Nanobody design against a Nocardioides winged helix-turn-helix domain-containing protein

Target sequence: MALTNGTRKRTPQTEFKPYIVALLQEVGGEQHVDDLFAELEARMEPILLPGDYETMPPQNEVRWRYNARWARKALVDDGLLMPPRRPGFWELTSEGRAIIVD

Starting nanobody, numbered sequentially along the chain: QVQLVETGGGSVQAGDSLTLSCAASERTSSTYVMGWYRQVPGKEREPVAALFPETGITNYADSVEGRFTISRDNAKNTMYLRMSSLKPEDTAVYYCAARTGKTPGRYLVYWGQGTQVTVSS

Predicted starting complex, target first:
């Protein structure tokens, strides 16, 4: 579902959650963010929108990456990802490893 | 449209084994993620096991790890859940599910109708 209120269309943050979980499951439950973001973009490409590619100050991170990081936080709150504990790595919990539906 | 049909449920005693089957009405792609969920009345459906065909990875909920084994027979287009050392807390309706594993694009999820497993003390 696209967001259009006052900005260019972008993919809702919640749409990132199932792709993050699926990607991590397929690579064995954990992945470094650099490799994760490359694969995540490739998988989500058909649903990414022009607003997702805008850069965000002050660090000029691309918006979809920023939203993916917020989706990670939501997944930690849901009990599907581990809280951060290894620099740069995103990790599934045991529940996150077993779920196949979003 | 994929239709999934679970069979093999029933009533058994604690400590027994039981194997569930999930037959697909048409050939699922080799990239479909297949799995089992279960639901106890009054509770949310919970994941039990999943099989990721592109990597061969199998994953299990903590409560069943070491006791349950998920597998697939591609020639028969059938997925299995072998359940051993069954406990009363394993009593539930078991559902098989298939999710498209193909990216890019949105996932599609198909569910079976469920099969009852009852484990008595």
């Amino acid at each position: 579902m696209a967001l259009t209120n006052g900005t260019r269309k972008r993919t809702p943050q919640t749409e990132f959650k199932p792709y993050i979980v699926a990607l991590l499951q397929e690579v064995g439950g954990e992945q470094h963010v650099d490799d994760l973001f490359a694969e995540l973009e490739a998988r989500m490409e058909p649903i990414l929108l022009p607003g997702d590619y805008e850069t965000m100050p002050p660090q000029n991170e691309v918006r979809w990456r920023y939203n993916a990081r917020w989706a990670r936080k939501a997944l930690v709150d849901d009990g599907l990802l581990m809280p951060p504990r290894r620099p740069g790595f995103w990790e599934l919990t045991s529940e996150g490893r077993a779920i196949i539906v979003d | 449209q994929v239709q999934l049909v679970e069979t093999g449920g029933g009533s058994v005693q604690a400590g027994d084994s039981l194997t569930l089957s999930c037959a697909a009405s048409e050939r699922t792609s080799s990239t479909y993620v297949m799995g089992w969920y279960r639901q106890v009345p009054g509770k949310e459906r919970e994941p039990v096991a999943a099989l990721f065909p592109e990597t061969g990875i199998t994953n299990y909920a903590d409560s069943v790890e070491g006791r349950f084994t998920i597998s697939r027979d591609n020639a028969k287009n059938t997925m299995y859940l072998r359940m051993s050392s069954l406990k009363p807390e394993d009593t539930a309706v078991y559902y098989c599910a298939a999710r498209t594993g193909k990216t890019p694009g949105r996932y599609l999820v198909y569910w079976g109708q469920g099969t009852q497993v009852t484990v008595s003390s």

All structures and rankings here came from computed predictions of the interface, and no affinity was measured.

Variant 1. p.Arg106Thr, in CDR3, ranked far better than the starting design and became the baseline. The arginine had formed a salt bridge with target Glu15, hydrogen-bonded through its backbone to Tyr19 and touched Ile47. Threonine made no lasting contact, but binder Asp62 gained a backbone hydrogen bond to target Ser94, and binder Arg99 bonded to the backbone of target Ile100. Releasing the arginine's contacts may have let the nanobody settle against the target's C-terminal end.

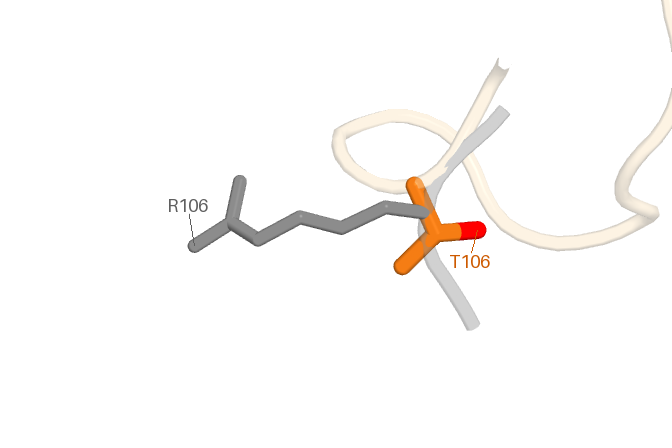
p.Arg106Thr, with the old binder laid onto the new pose and no target residue near enough to draw; close-ups show old side chains in gray, new ones in orange and target residues in blue. Only one of the repeated predictions is pictured each time, with dashes for its possible hydrogen bonds; some don't hold up in repeat predictions, and the text doesn't count them.

Variant 2. p.Tyr107Trp, in CDR3, ranked about level with the baseline and was not kept. Tyrosine had rested against target Asp102, whereas the larger indole lay on Pro18 and Ala22, a nonpolar patch of helix. One contact seemed simply to have been traded for another.

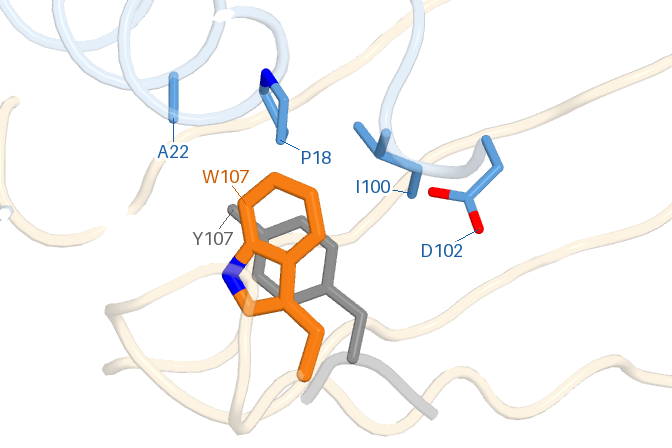
p.Tyr107Trp with target Pro18, Ala22, Ile100 and Asp102.

Variant 3. Combining p.Val33Arg and p.Met34Ile in CDR1 with p.Val109Thr in CDR3 ranked far worse. Binder Val33 had packed against target Ile100, which Met34 only grazed, and binder Val109 against target Val101. No reliable complex was predicted afterwards. A long, charged arginine plausibly suited Ile100 poorly, but the three effects could not be separated.

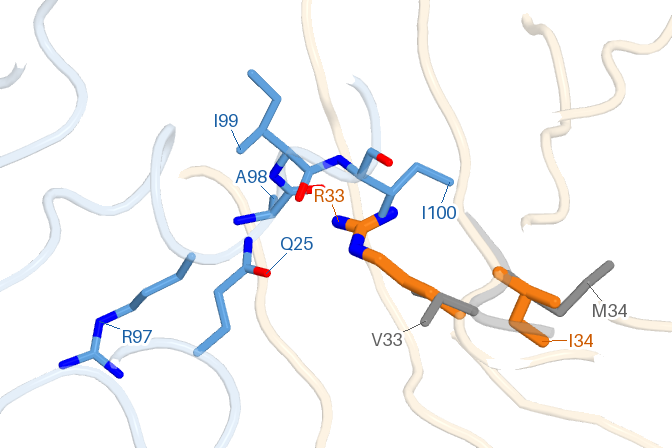
p.Val33Arg and p.Met34Ile, laid onto the earlier pose, with target Gln25 and Arg97 to Ile100.

Variant 4. On its own, p.Met34Ile ranked worse. Both side chains merely brushed target Ile100, and binder Tyr32 even gained a hydrogen bond and packing with target Glu26, so the contacts did not explain the drop. Position 34 usually faces a nanobody's core, where a branched residue might have shifted CDR1.

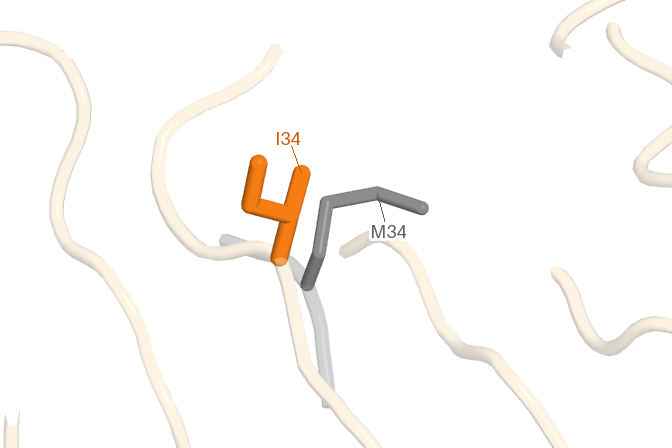
p.Met34Ile, with no target residue near enough to draw.

Variant 5. With p.Phe52Asp in CDR2, the design ranked far worse. The phenylalanine ring had lain against target Gln25, and the variant had no credible docked position. A short carboxylate probably could not replace that broad surface and would have been costly to bury.

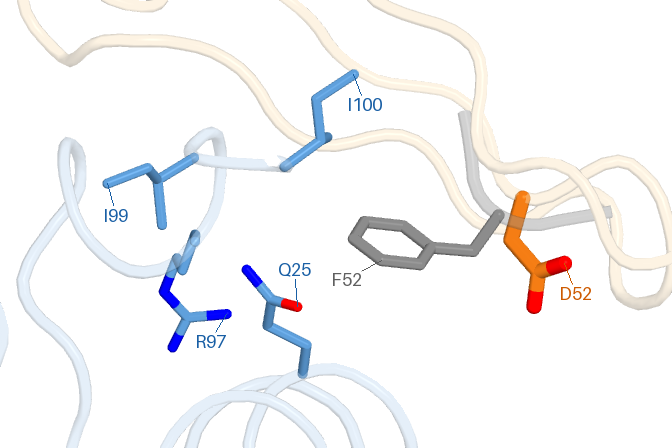
p.Phe52Asp, laid onto the earlier pose, with target Gln25, Arg97, Ile99 and Ile100.

Variant 6. p.Gly35Arg in CDR1, together with p.Arg99Lys and p.Val109His in CDR3, ranked far worse. Binder Gly35 had sat at the edge of target Ile100, binder Arg99 had bonded to that residue's backbone, and binder Val109 had packed against target Val101. The prediction no longer settled on a pose. Crowding at position 35 was one possible cause, as was losing the guanidinium at 99 or the nonpolar contact at 109.

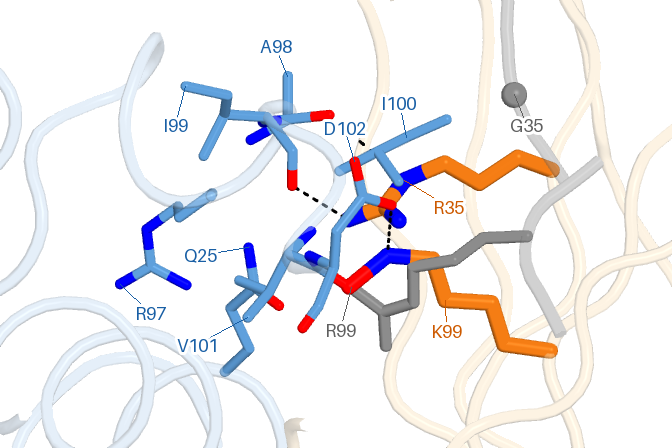
p.Gly35Arg and p.Arg99Lys with target Gln25 and Arg97 to Asp102.

Variant 7. p.Val33Tyr, in CDR1, ranked worse. Tyrosine kept valine's contact with target Ile100, reached Ile99 and hydrogen-bonded to the backbone of Ala98, while CDR3 picked up some packing. However, binder Asp62 lost its backbone bond and packing with target Ser94, and binder Arg99 lost its bond to target Ile100. The ring apparently won its contacts by displacing more useful ones.

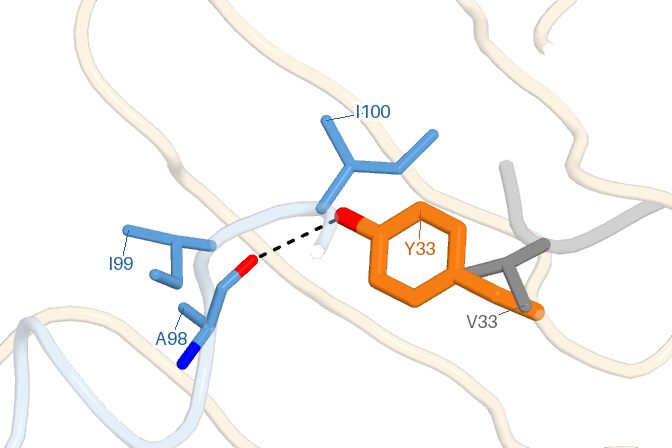
p.Val33Tyr with target Ala98, Ile99 and Ile100.

Variant 8. Together, p.Asn59Gly in CDR2 and p.Tyr107Trp and p.Val109Thr in CDR3 ranked better, and all three entered the baseline. Glycine gave up asparagine's packing and backbone-directed hydrogen bond with target Arg97, barely reaching Arg97 and Ala98. Tryptophan lay on target Ala22 where tyrosine had met Asp102, and threonine preserved valine's contact with target Val101. Binder Asp62 lost its backbone bond to target Ser94. These contacts did not account for the gain, and no single substitution could be credited, although tryptophan alone had been neutral.

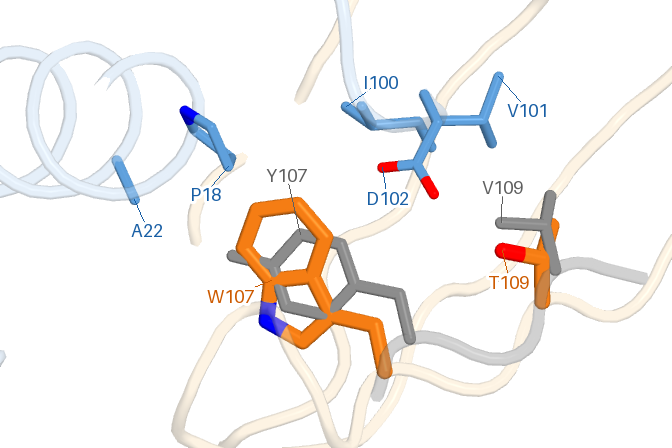
p.Tyr107Trp and p.Val109Thr with target Pro18, Ala22, Ile100, Val101 and Asp102.

Variant 9. p.Ile57Asn, in CDR2, ranked better and was carried forward. Isoleucine had only skimmed target Gln25 to Gly28, where a helix ends. Asparagine hydrogen-bonded to the backbone of Glu26, as did binder Thr55, which also packed against it, and binder Phe52 gained contact with target Arg97. Helix ends expose unpaired carbonyls, which likely made a small hydrogen-bond donor a good match.

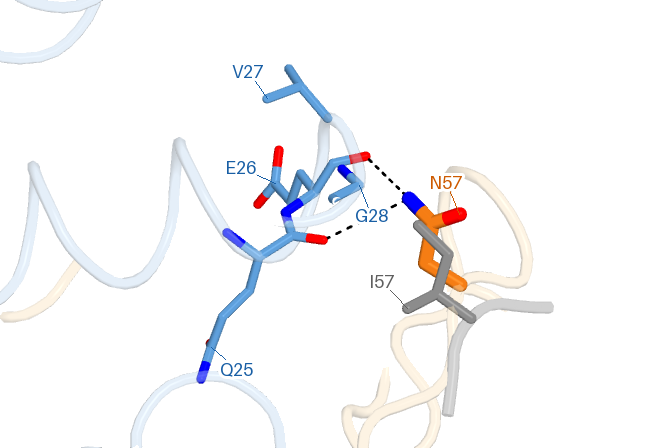
p.Ile57Asn with target Gln25, Glu26, Val27 and Gly28.

Variant 10. A variant carrying p.Thr55Asn and p.Asn57Leu in CDR2 and p.Arg99Tyr in CDR3 ranked far worse. Binder Thr55 and Asn57 had both bonded to the backbone of target Glu26, while binder Arg99 by now packed against target Ile100 and bonded to the backbone of Val101. No dependable pose remained. Leucine's side chain cannot donate a hydrogen bond, but with two anchoring sites altered at once, the cause stayed open.

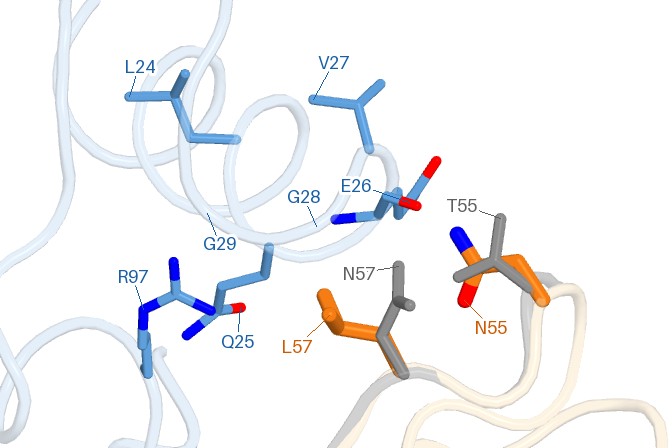
p.Asn57Leu and p.Thr55Asn, laid onto the earlier pose, with target Leu24 to Gly29 and Arg97.

Variant 11. Enlarging a CDR2 ring with p.Phe52Trp ranked worse. Tryptophan touched the same target residues, Gln25 and Arg97, and binder Tyr37 and Ala50 gained contacts with target Val101 and Ile100, respectively. Yet binder Thr55 came away from target Glu26, and binder Arg99 lost its bond to Val101. The extra bulk seemed to shift the interface away from these polar anchors.

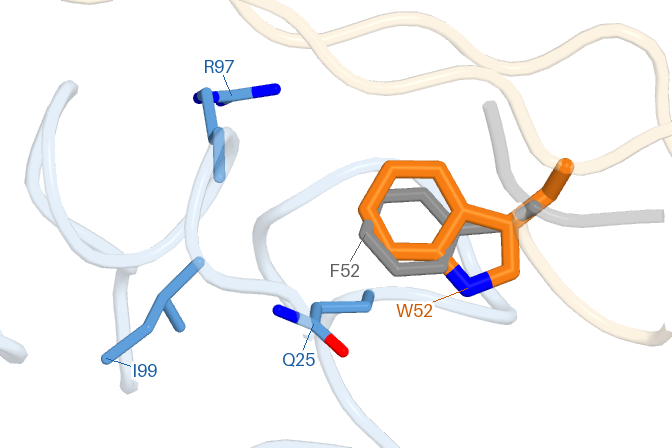
p.Phe52Trp with target Gln25, Arg97 and Ile99.

Variant 12. p.Val33Leu, in CDR1, ranked far worse. Leucine still packed against target Ile100, and framework Tyr37 and Pro47 gained contacts with target Val101 and Ile99. In CDR2, however, Phe52 lost target Arg97 and Thr55 lost target Glu26. One extra carbon may have been enough to tilt CDR2 away.

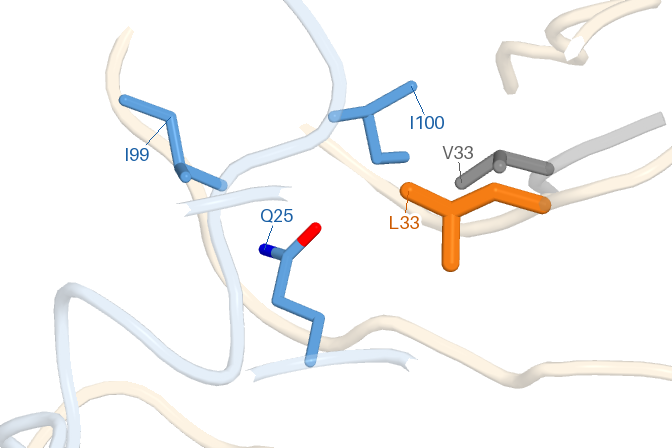
p.Val33Leu with target Gln25, Ile99 and Ile100.

Variant 13. p.Val33Met ranked far worse than the baseline. Methionine reached target Gln25 as well as Ile100, but the same CDR2 contacts disappeared, and binder Lys102 came close to the like-charged target Arg43. New packing by binder Tyr32 and Pro47 did not compensate. As with tyrosine and leucine, a side chain longer than valine appeared to disturb the fit elsewhere.

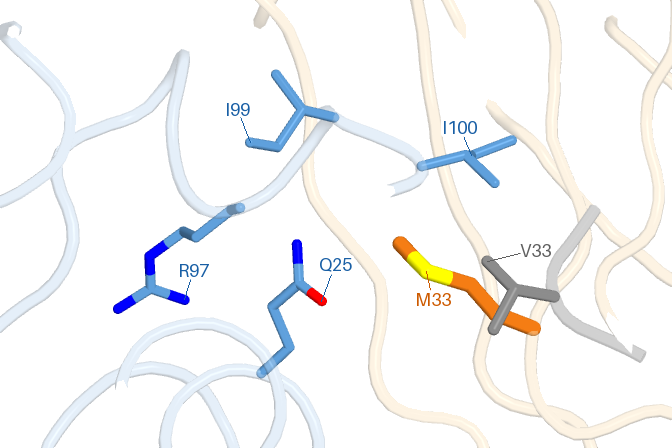
p.Val33Met with target Gln25, Arg97, Ile99 and Ile100.

Variant 14. Three CDR3 substitutions, p.Ala97Leu, p.Arg99Tyr and p.Thr103Leu, together ranked far worse. Binder Ala97 and Thr103 had lightly touched target Ile100 and Tyr19, respectively, while binder Arg99 had held Ile100 and the Val101 backbone. The variant could not be placed with confidence. Every variant replacing Arg99 had now fared this way, which suggested that it mattered, although it was never changed alone.

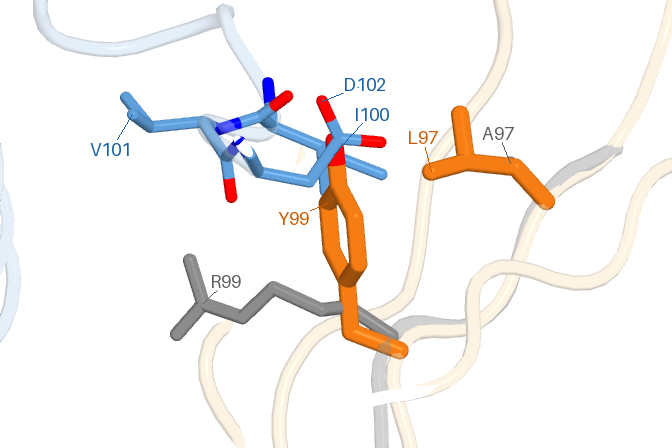
p.Arg99Tyr and p.Ala97Leu, laid onto the earlier pose, with target Ile100, Val101 and Asp102.

Variant 15. For p.Gly59Asp, in CDR2, the ranking was far worse. Glycine had just grazed target Arg97 and Ala98, and aspartate yielded no trustworthy pose despite the nearby positive charge. The similarly sized asparagine had fitted here earlier, so size alone seemed an unlikely cause. A carboxylate may have been repelled by backbone carbonyls at this helix end.

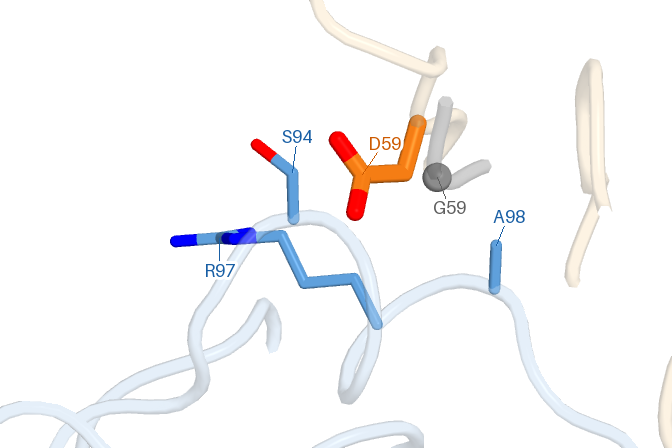
p.Gly59Asp with target Ser94, Arg97 and Ala98.

Variant 16. p.Asn57Met, in CDR2, ranked far worse. The bond to the target Glu26 backbone vanished, and the nanobody adopted a different pose, with methionine against target Lys17, Pro18 and Val101. Isoleucine had been tolerated here, so losing the donor was probably only part of the cause; the long, flexible side chain may also have favored another surface.

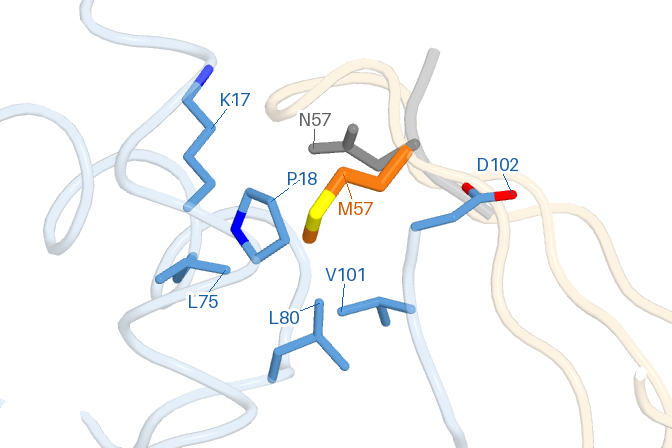
p.Asn57Met, with the old binder laid onto the new pose, and target Lys17, Pro18, Leu75, Leu80, Val101 and Asp102.

Variant 9 was the best design overall. It carried p.Ile57Asn, p.Asn59Gly, p.Arg106Thr, p.Tyr107Trp and p.Val109Thr, had a confidently predicted interface and ranked far better than the start.

Final sequence: QVQLVETGGGSVQAGDSLTLSCAASERTSSTYVMGWYRQVPGKEREPVAALFPETGNTGYADSVEGRFTISRDNAKNTMYLRMSSLKPEDTAVYYCAARTGKTPGTWLTYWGQGTQVTVSS

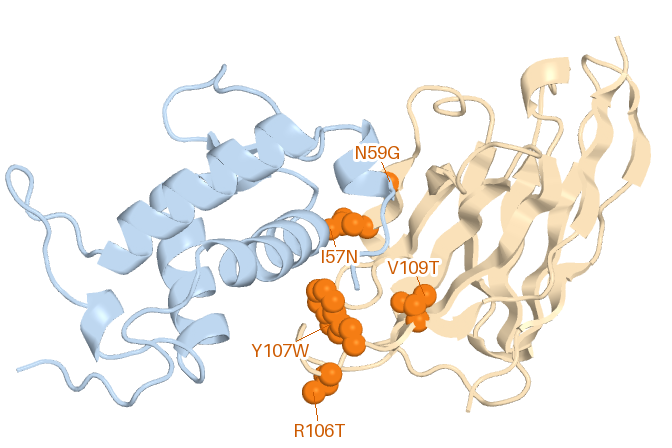
The whole final complex, with the target in pale blue, the binder in pale orange and side chains that differ from the start as orange spheres.

The predictions favored a binder that gripped the target's C-terminal stretch and the helix ending near Glu26 at the same time. Target Ile100 was central, surrounded by binder Val33, Tyr37 and Arg99, with the last two also hydrogen-bonding to the backbones of Ile100 and Val101, respectively. Binder Pro47 and Ala50 covered target Ala98, and binder Asp62 bonded to target Ser94. In CDR2, the favored side chains were small donors at 55 and 57 for the target Glu26 backbone and phenylalanine at 52 across target Gln25 and Arg97. In CDR3, Pro104 and Trp107 covered the target's Pro18, Tyr19 and Ala22 patch and Thr109 bonded to target Asp102, though neither Trp107, Thr109 nor CDR2's Gly59 was shown to help alone.

On the binder, the predictions disfavored anything larger than valine at 33, isoleucine at 34, tryptophan at 52, aspartate at 52 or 59, methionine at 57 and arginine at 106. They also suggested, less firmly, keeping Arg99. Extra contacts repeatedly failed to help when they came at the cost of existing backbone hydrogen bonds.